# Shaping a nanobody to a helical surface of MIRO3

The site on Arabidopsis thaliana Mitochondrial Rho GTPase 3 (MIRO3) posed a problem of mixed chemistry. Its helices carried nonpolar side chains, which favor burial, beside charged ones, which are costly to strip of water without a polar partner.

Target sequence: RKVVQCFVFGPKNAGKSALLNQFIGRSYDDDSNNNNGSTDEHYAVNMVKEPGVISDTDKTLVLKEVRIKDDGFMLSKEALAACDVAIFIYDSSDEYSWNRAVDMLAEVATIAKDSGYVFPCLMVAAKTDLDPFPVAIQESTRVTQDIGIDAPIPISSKLGDVSNLFRKILTAAEN

Starting nanobody: QLQLVESGGGLVQAGGSLRLSCTASGRTYSMGWFRQGPGKEREFVASISWSGGRTYYADSVKGRFTISRDNAKNTLYLQMNSLKSEDTAVYYCAADRSLYYSQLSDYDYWGKGTRVTVSS

Backbone model:
Amino acid sequence: RKVVQCFVFGPKNAGKSALLNQFIGRSYDDDSNNNNGSTDEHYAVNMVKEPGVISDTDKTLVLKEVRIKDDGFMLSKEALAACDVAIFIYDSSDEYSWNRAVDMLAEVATIAKDSGYVFPCLMVAAKTDLDPFPVAIQESTRVTQDIGIDAPIPISSKLGDVSNLFRKILTAAEN
Amino acid sequence: QLQLVESGGGLVQAGGSLRLSCTASGRTYSMGWFRQGPGKEREFVASISWSGGRTYYADSVKGRFTISRDNAKNTLYLQMNSLKSEDTAVYYCAADRSLYYSQLSDYDYWGKGTRVTVSS
Repeated sequence: RKVVQCFVFGPKNAGKSALLNQFIGRSYDDDSNNNNGSTDEHYAVNMVKEPGVISDTDKTLVLKEVRIKDDGFMLSKEALAACDVAIFIYDSSDEYSWNRAVDMLAEVATIAKDSGYVFPCLMVAAKTDLDPFPVAIQESTRVTQDIGIDAPIPISSKLGDVSNLFRKILTAAEN
Repeated sequence: QLQLVESGGGLVQAGGSLRLSCTASGRTYSMGWFRQGPGKEREFVASISWSGGRTYYADSVKGRFTISRDNAKNTLYLQMNSLKSEDTAVYYCAADRSLYYSQLSDYDYWGKGTRVTVSS
């Protein structure tokens, strides 16, 4: 059985912790005061089951939240060696969040290139239950086409929406 | 094909100021300024991220030069203050359409340059 390591990037308040909690079925409000600053990492682990009755190919997905400290990320170049897929979450209602996510993607891709690591990168549009910032869909479609990645994957707070994201992460890791 | 056109160069006295502009014919991501002085290799001056939230400067220009961009106009700027004779060079605009945020040698697109001459 393959274990897939997915690193979760994105600016503060884009929804990284909420995604991890939804992945394991926890309420988000219980995690808001969990750490007193002693932990630099946040993991969520679960199995992602393929639909169907005939075959059952379970995969273990690990989501590692990459924490942000003092407006930088807490990630060593060596830690990126474990990455199978990188996702970059942004708040679809907030243009600043989008711009920061693009900057993070560029920084991570540069580190990966310089280190010889190869993994797919995905953009994730969070909070799609809110009104998107003006030109959000046009802008994100154009940017992702220009840089050669798929259009952002939309998610909301509903459980079904995030299950589709996890399947797309596993599919990206296999290719 | 993406084109970068610099402007704003000229002759200026030491201590003076100039503002360089670079207009891109299409969308760009990381952008920067480089320069090549007489008999020297091309050197990094400044760079700026897509959002404008991260800027980088060569030590020789820190505090005197300011890089900025206007993504709505596809335009990159370099405000050069307190100019010195050592700043005399052809200044090149560079842009990257890939995701790789890189050192000097990884920019894919370059302008033809604009000359800045600082007289003593």

Every structure and binding effect here was computed, so each is a plausible estimate rather than a measurement. Residues are numbered sequentially along each chain, and all mutations belong to the binder.

1. W50Y and S51R altered a starting design that had no reliable pose on the target. The variant's predicted binding was just as poor, and the start was retained. The smaller ring and added positive charge left the pose unresolved.

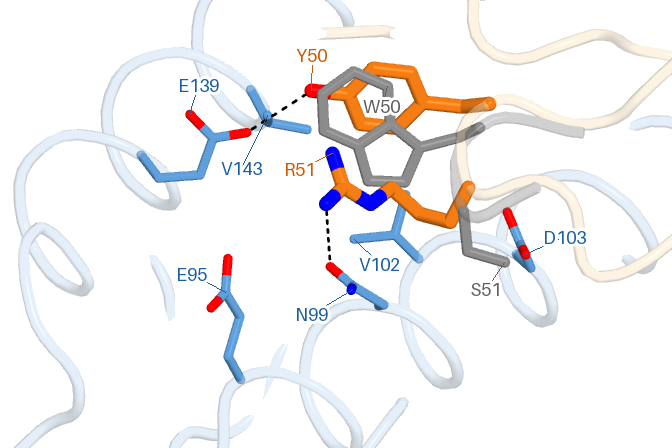
W50Y and S51R near target Asp103 and Glu139, with old side chains gray, new ones orange and target residues blue. Here and below, any dashes link polar atoms that lie close in one sampled model; the description keeps to bonds found in a majority of the models.

2. R54S, L99M and L104W also replaced residues without assignable contacts. In the model, they made the binder no more or less sticky and were dropped. Its placement remained uncertain.

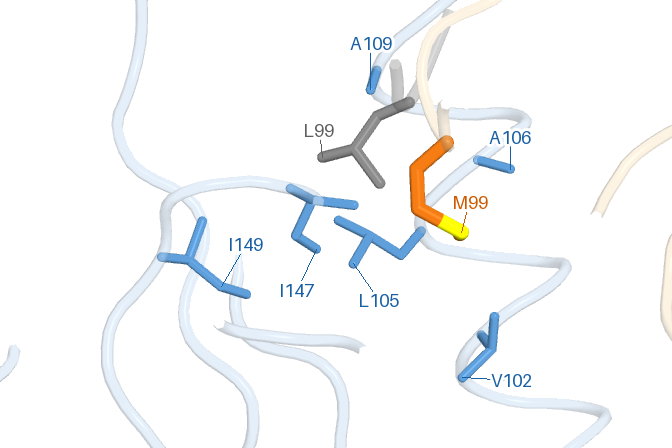
L99M near target Leu105, Ala106 and Ile147.

3. R54S and L104W were next combined with S98T, again on the unplaced starting design. This binder showed a predicted gain in affinity and became the best design so far. Comparison with candidate 2 suggested that adding Thr98 or keeping Leu99 helped the binder, but no dependable pose showed how.

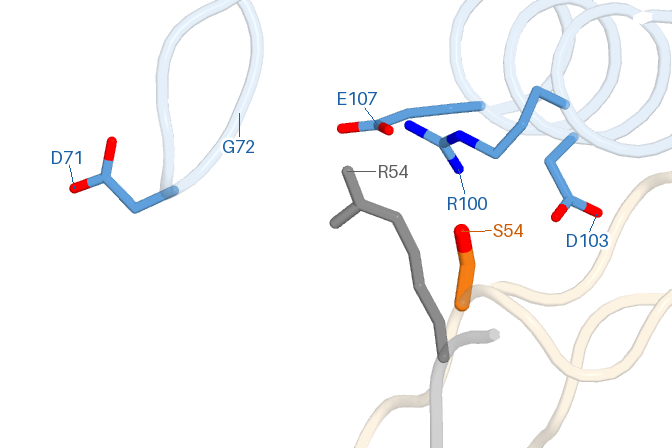
R54S near target Arg100, Asp103 and Glu107.

4. Y29R, G53N, Y100E and Y101M replaced three tyrosines and a glycine whose contacts were unknown. With these in place, the modelled binder appeared to underperform the best design so far and was discarded. Lost aromatic surface may have mattered, though the pose stayed unclear.

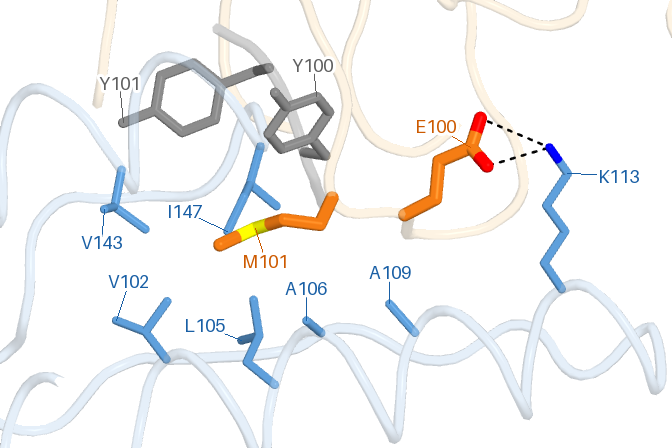
Y101M and Y100E near target Ala106, Ala109 and Lys113, with the old binder laid onto the new pose.

5. R27H, W50S, S51A and Y100N likewise changed residues with no established partners. Per the model, they probably impaired recognition, and none was kept. There were no trustworthy contacts to explain the decline.

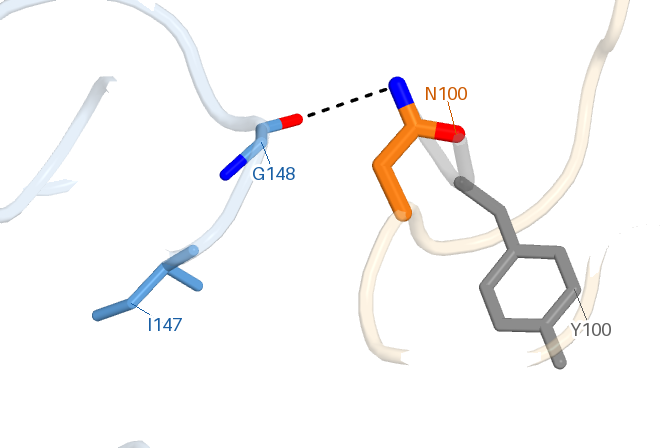
Y100N near target Ile147 and Gly148, with the old binder laid onto the new pose.

6. S30A, W50Y, D96S, T98S and L99I were made in the still unplaced candidate 3. The model indicated a much stronger interface, and all five were carried forward. Binder Ile99 now lay against target Leu105, Ala106, Ala109 and Ile147. Binder Tyr50 touched target Val102, hydrogen-bonded to Glu139 and made a backbone hydrogen bond with Asp103. Covering the nonpolar patch plausibly helped, although no single mutation could be credited.

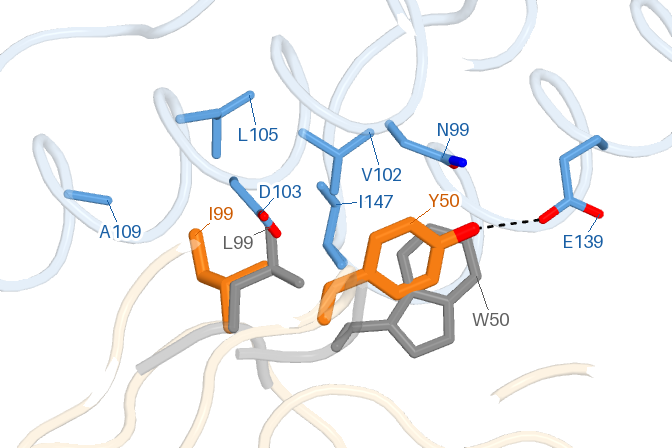
L99I and W50Y near target Val102, Leu105, Glu139 and Ile147.

7. S47R, R97Q, I99L and W104H came next. Binder Ile99 occupied the nonpolar patch, Arg97 grazed target Asp146, and the other two had no lasting contact. The variant's predicted binding slightly outperformed the best design so far, and it was adopted. Binder Leu99 lost target Ala109 but added a backbone hydrogen bond with Thr110, a possible source of the small gain. Contacts at the other three positions were unchanged.

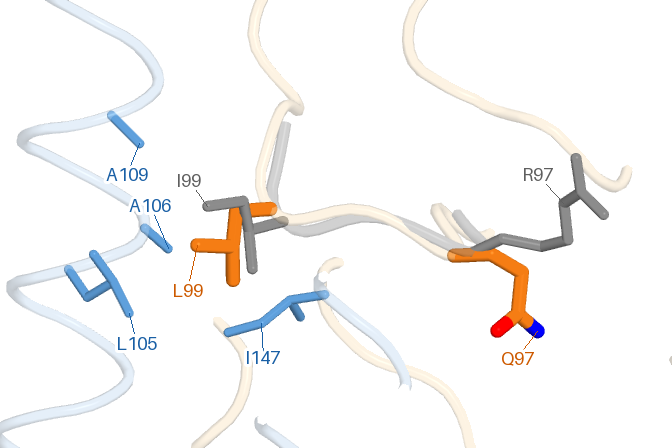
I99L and R97Q near target Leu105, Ala106, Ala109 and Ile147.

8. S96T, H104P and Y109S changed residues that did not consistently touch the target. They left the binder's computed stickiness about the same and were set aside. The replacements also stayed out of contact. New interactions elsewhere, including binder Tyr29 against target Ile147, brought no net benefit.

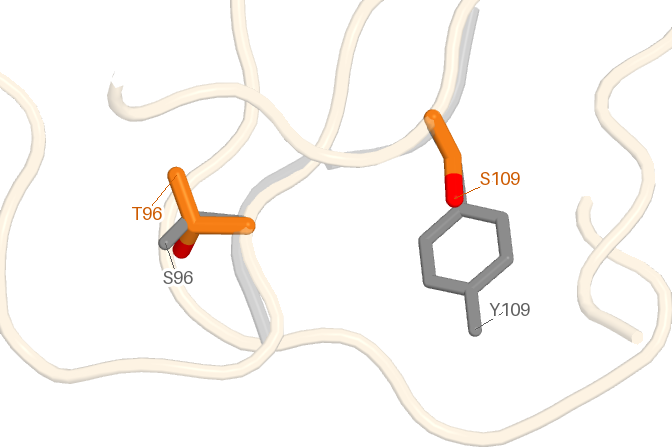
S96T and Y109S, with no target residue close enough to draw.

9. L99F accompanied H104P and Y109S; of the old residues, only Leu99 met the target, at Leu105, Ala106, Thr110 and Ile147. The binder showed essentially no change in predicted affinity and was not adopted. Its Phe99 reached target Val102 but lost the backbone bond with Thr110, perhaps an even trade.

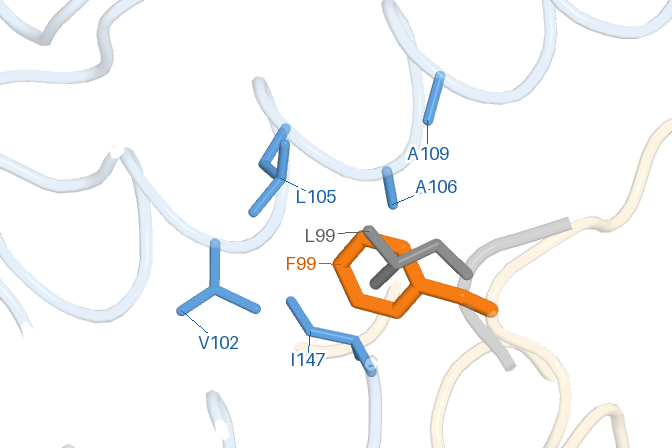
L99F near target Val102, Leu105 and Ile147.

10. A30L and Y109S replaced two residues lacking persistent target contacts. With both in place, the binder was predicted to fall far short of the best design so far, and it was rejected. It no longer had a reliable pose. The bulkier leucine may have disturbed the binder's own loops.

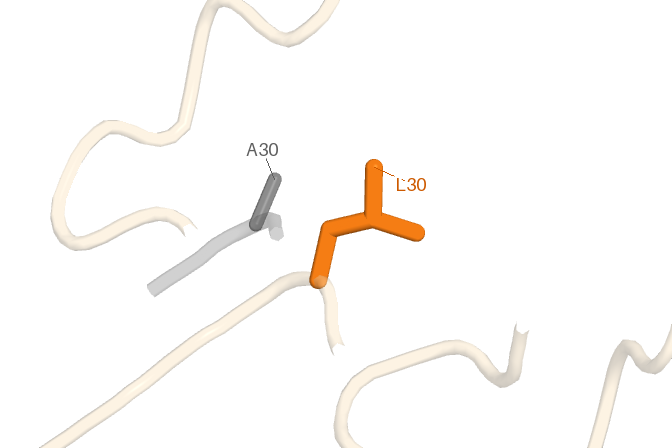
A30L, with no target residue close enough to draw.

11. R27N removed an arginine that formed a salt bridge with target Glu139 while resting against the like-charged target Arg142. Per the model, it probably impaired recognition, so arginine stayed. Binder Asn27 still touched Arg142, but the bridge vanished, as did a hydrogen bond between binder Ser102 and target Asp114. The attraction had apparently outweighed the neighboring repulsion.

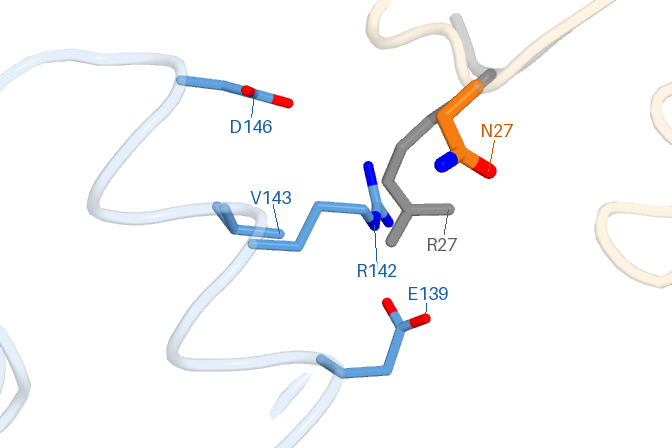
R27N near target Glu139 and Arg142.

12. Y109S was tried alone, replacing a tyrosine without stable target contact. The model indicated a stronger interface, and the mutation was kept. Serine made no contact either, but binder Leu99 gained target Ala109 and binder Tyr101 gained target Glu107, suggesting an indirect effect. By inference, companion mutations had masked this benefit in candidates 8 and 9, and A30L had driven the loss in candidate 10.

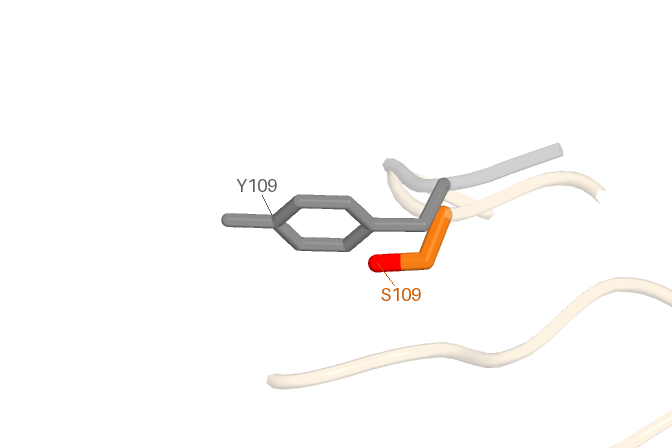
Y109S, with no target residue close enough to draw.

13. G26E, Y50F, S51Y and H104P followed. Binder Tyr50 touched target Val102, binder Ser51 touched target Asn99, and both hydrogen-bonded with target Asp103; the other two had no regular partners. The variant's predicted binding surpassed the best design so far, and all four were retained. Binder Phe50 extended its contacts to target Ala106, Val143 and Ile147. Binder Tyr51 lay across target Trp98, Asn99, Val102 and Asp103, adding hydrogen bonds to Trp98 and Glu139. Binder Gly52 and Gly53 gained backbone bonds with target Asp103, and binder Ser54 hydrogen-bonded to target Glu107. This closer fit probably helped, though the noncontacting Glu26 and Pro104 of the binder could have contributed.

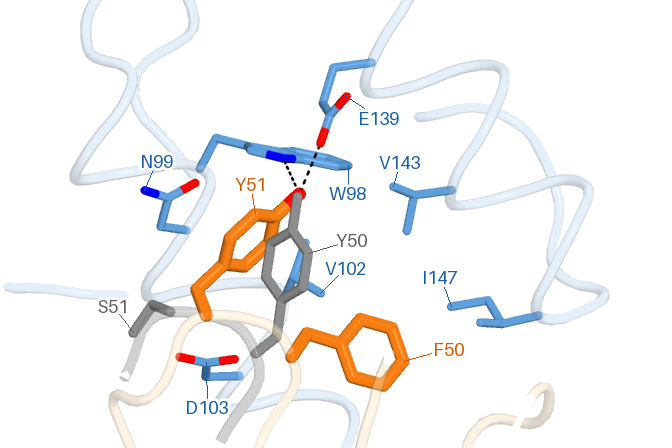
Y50F and S51Y near target Trp98, Val102, Asp103 and Glu139.

14. F50L replaced the ring touching target Val102, Ala106, Val143 and Ile147. It rendered the binder slightly stickier in the prediction and was kept. Binder Leu50 retained target Val102, Ile147 and the backbone bond with Asp103, while binder Tyr29 gained target Ile147. The smaller side chain may have left its neighbor room to settle.

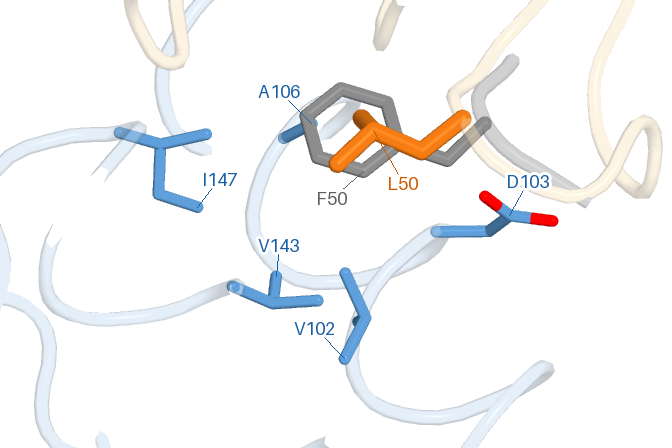
F50L near target Val102, Asp103 and Ile147.

Candidate 14 was the best overall, with a confidently modelled interface and far better predicted binding than the start. It carried G26E, S30A, S47R, W50L, S51Y, R54S, D96S, R97Q, L104P and Y109S.

Final sequence: QLQLVESGGGLVQAGGSLRLSCTASERTYAMGWFRQGPGKEREFVARISLYGGSTYYADSVKGRFTISRDNAKNTLYLQMNSLKSEDTAVYYCAASQSLYYSQPSDYDSWGKGTRVTVSS

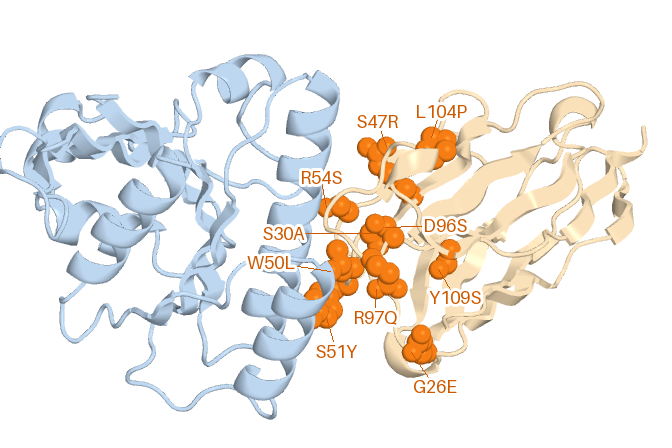
The final complex, with the target pale blue, the binder pale orange and side chains that differ from the start as orange spheres.

The predictions favored a nonpolar center with polar partners around it. Leucines at binder positions 50 and 99 covered target Val102, Leu105, Ala109 and Ile147, and phenylalanine offered no evident advantage at either. Binder tyrosines 29, 51, 100 and 101 supplied broad contact with the helices. Binder residues 49 to 53 hydrogen-bonded with target Asp103, mostly through backbone bonds, while binder Ser54 and Tyr56 engaged target Glu107 and binder Ser102 engaged target Asp114. Salt bridges joined binder Arg27 to target Glu139 and binder Asp106 to target Lys113.

Outside the contact surface, the predictions preferred small binder residues, alanine at 30 and serine at 109. They argued against adding bulk at 30, removing the positive charge at 27 and, less certainly because those mutations came in groups, replacing tyrosines 29, 100 and 101.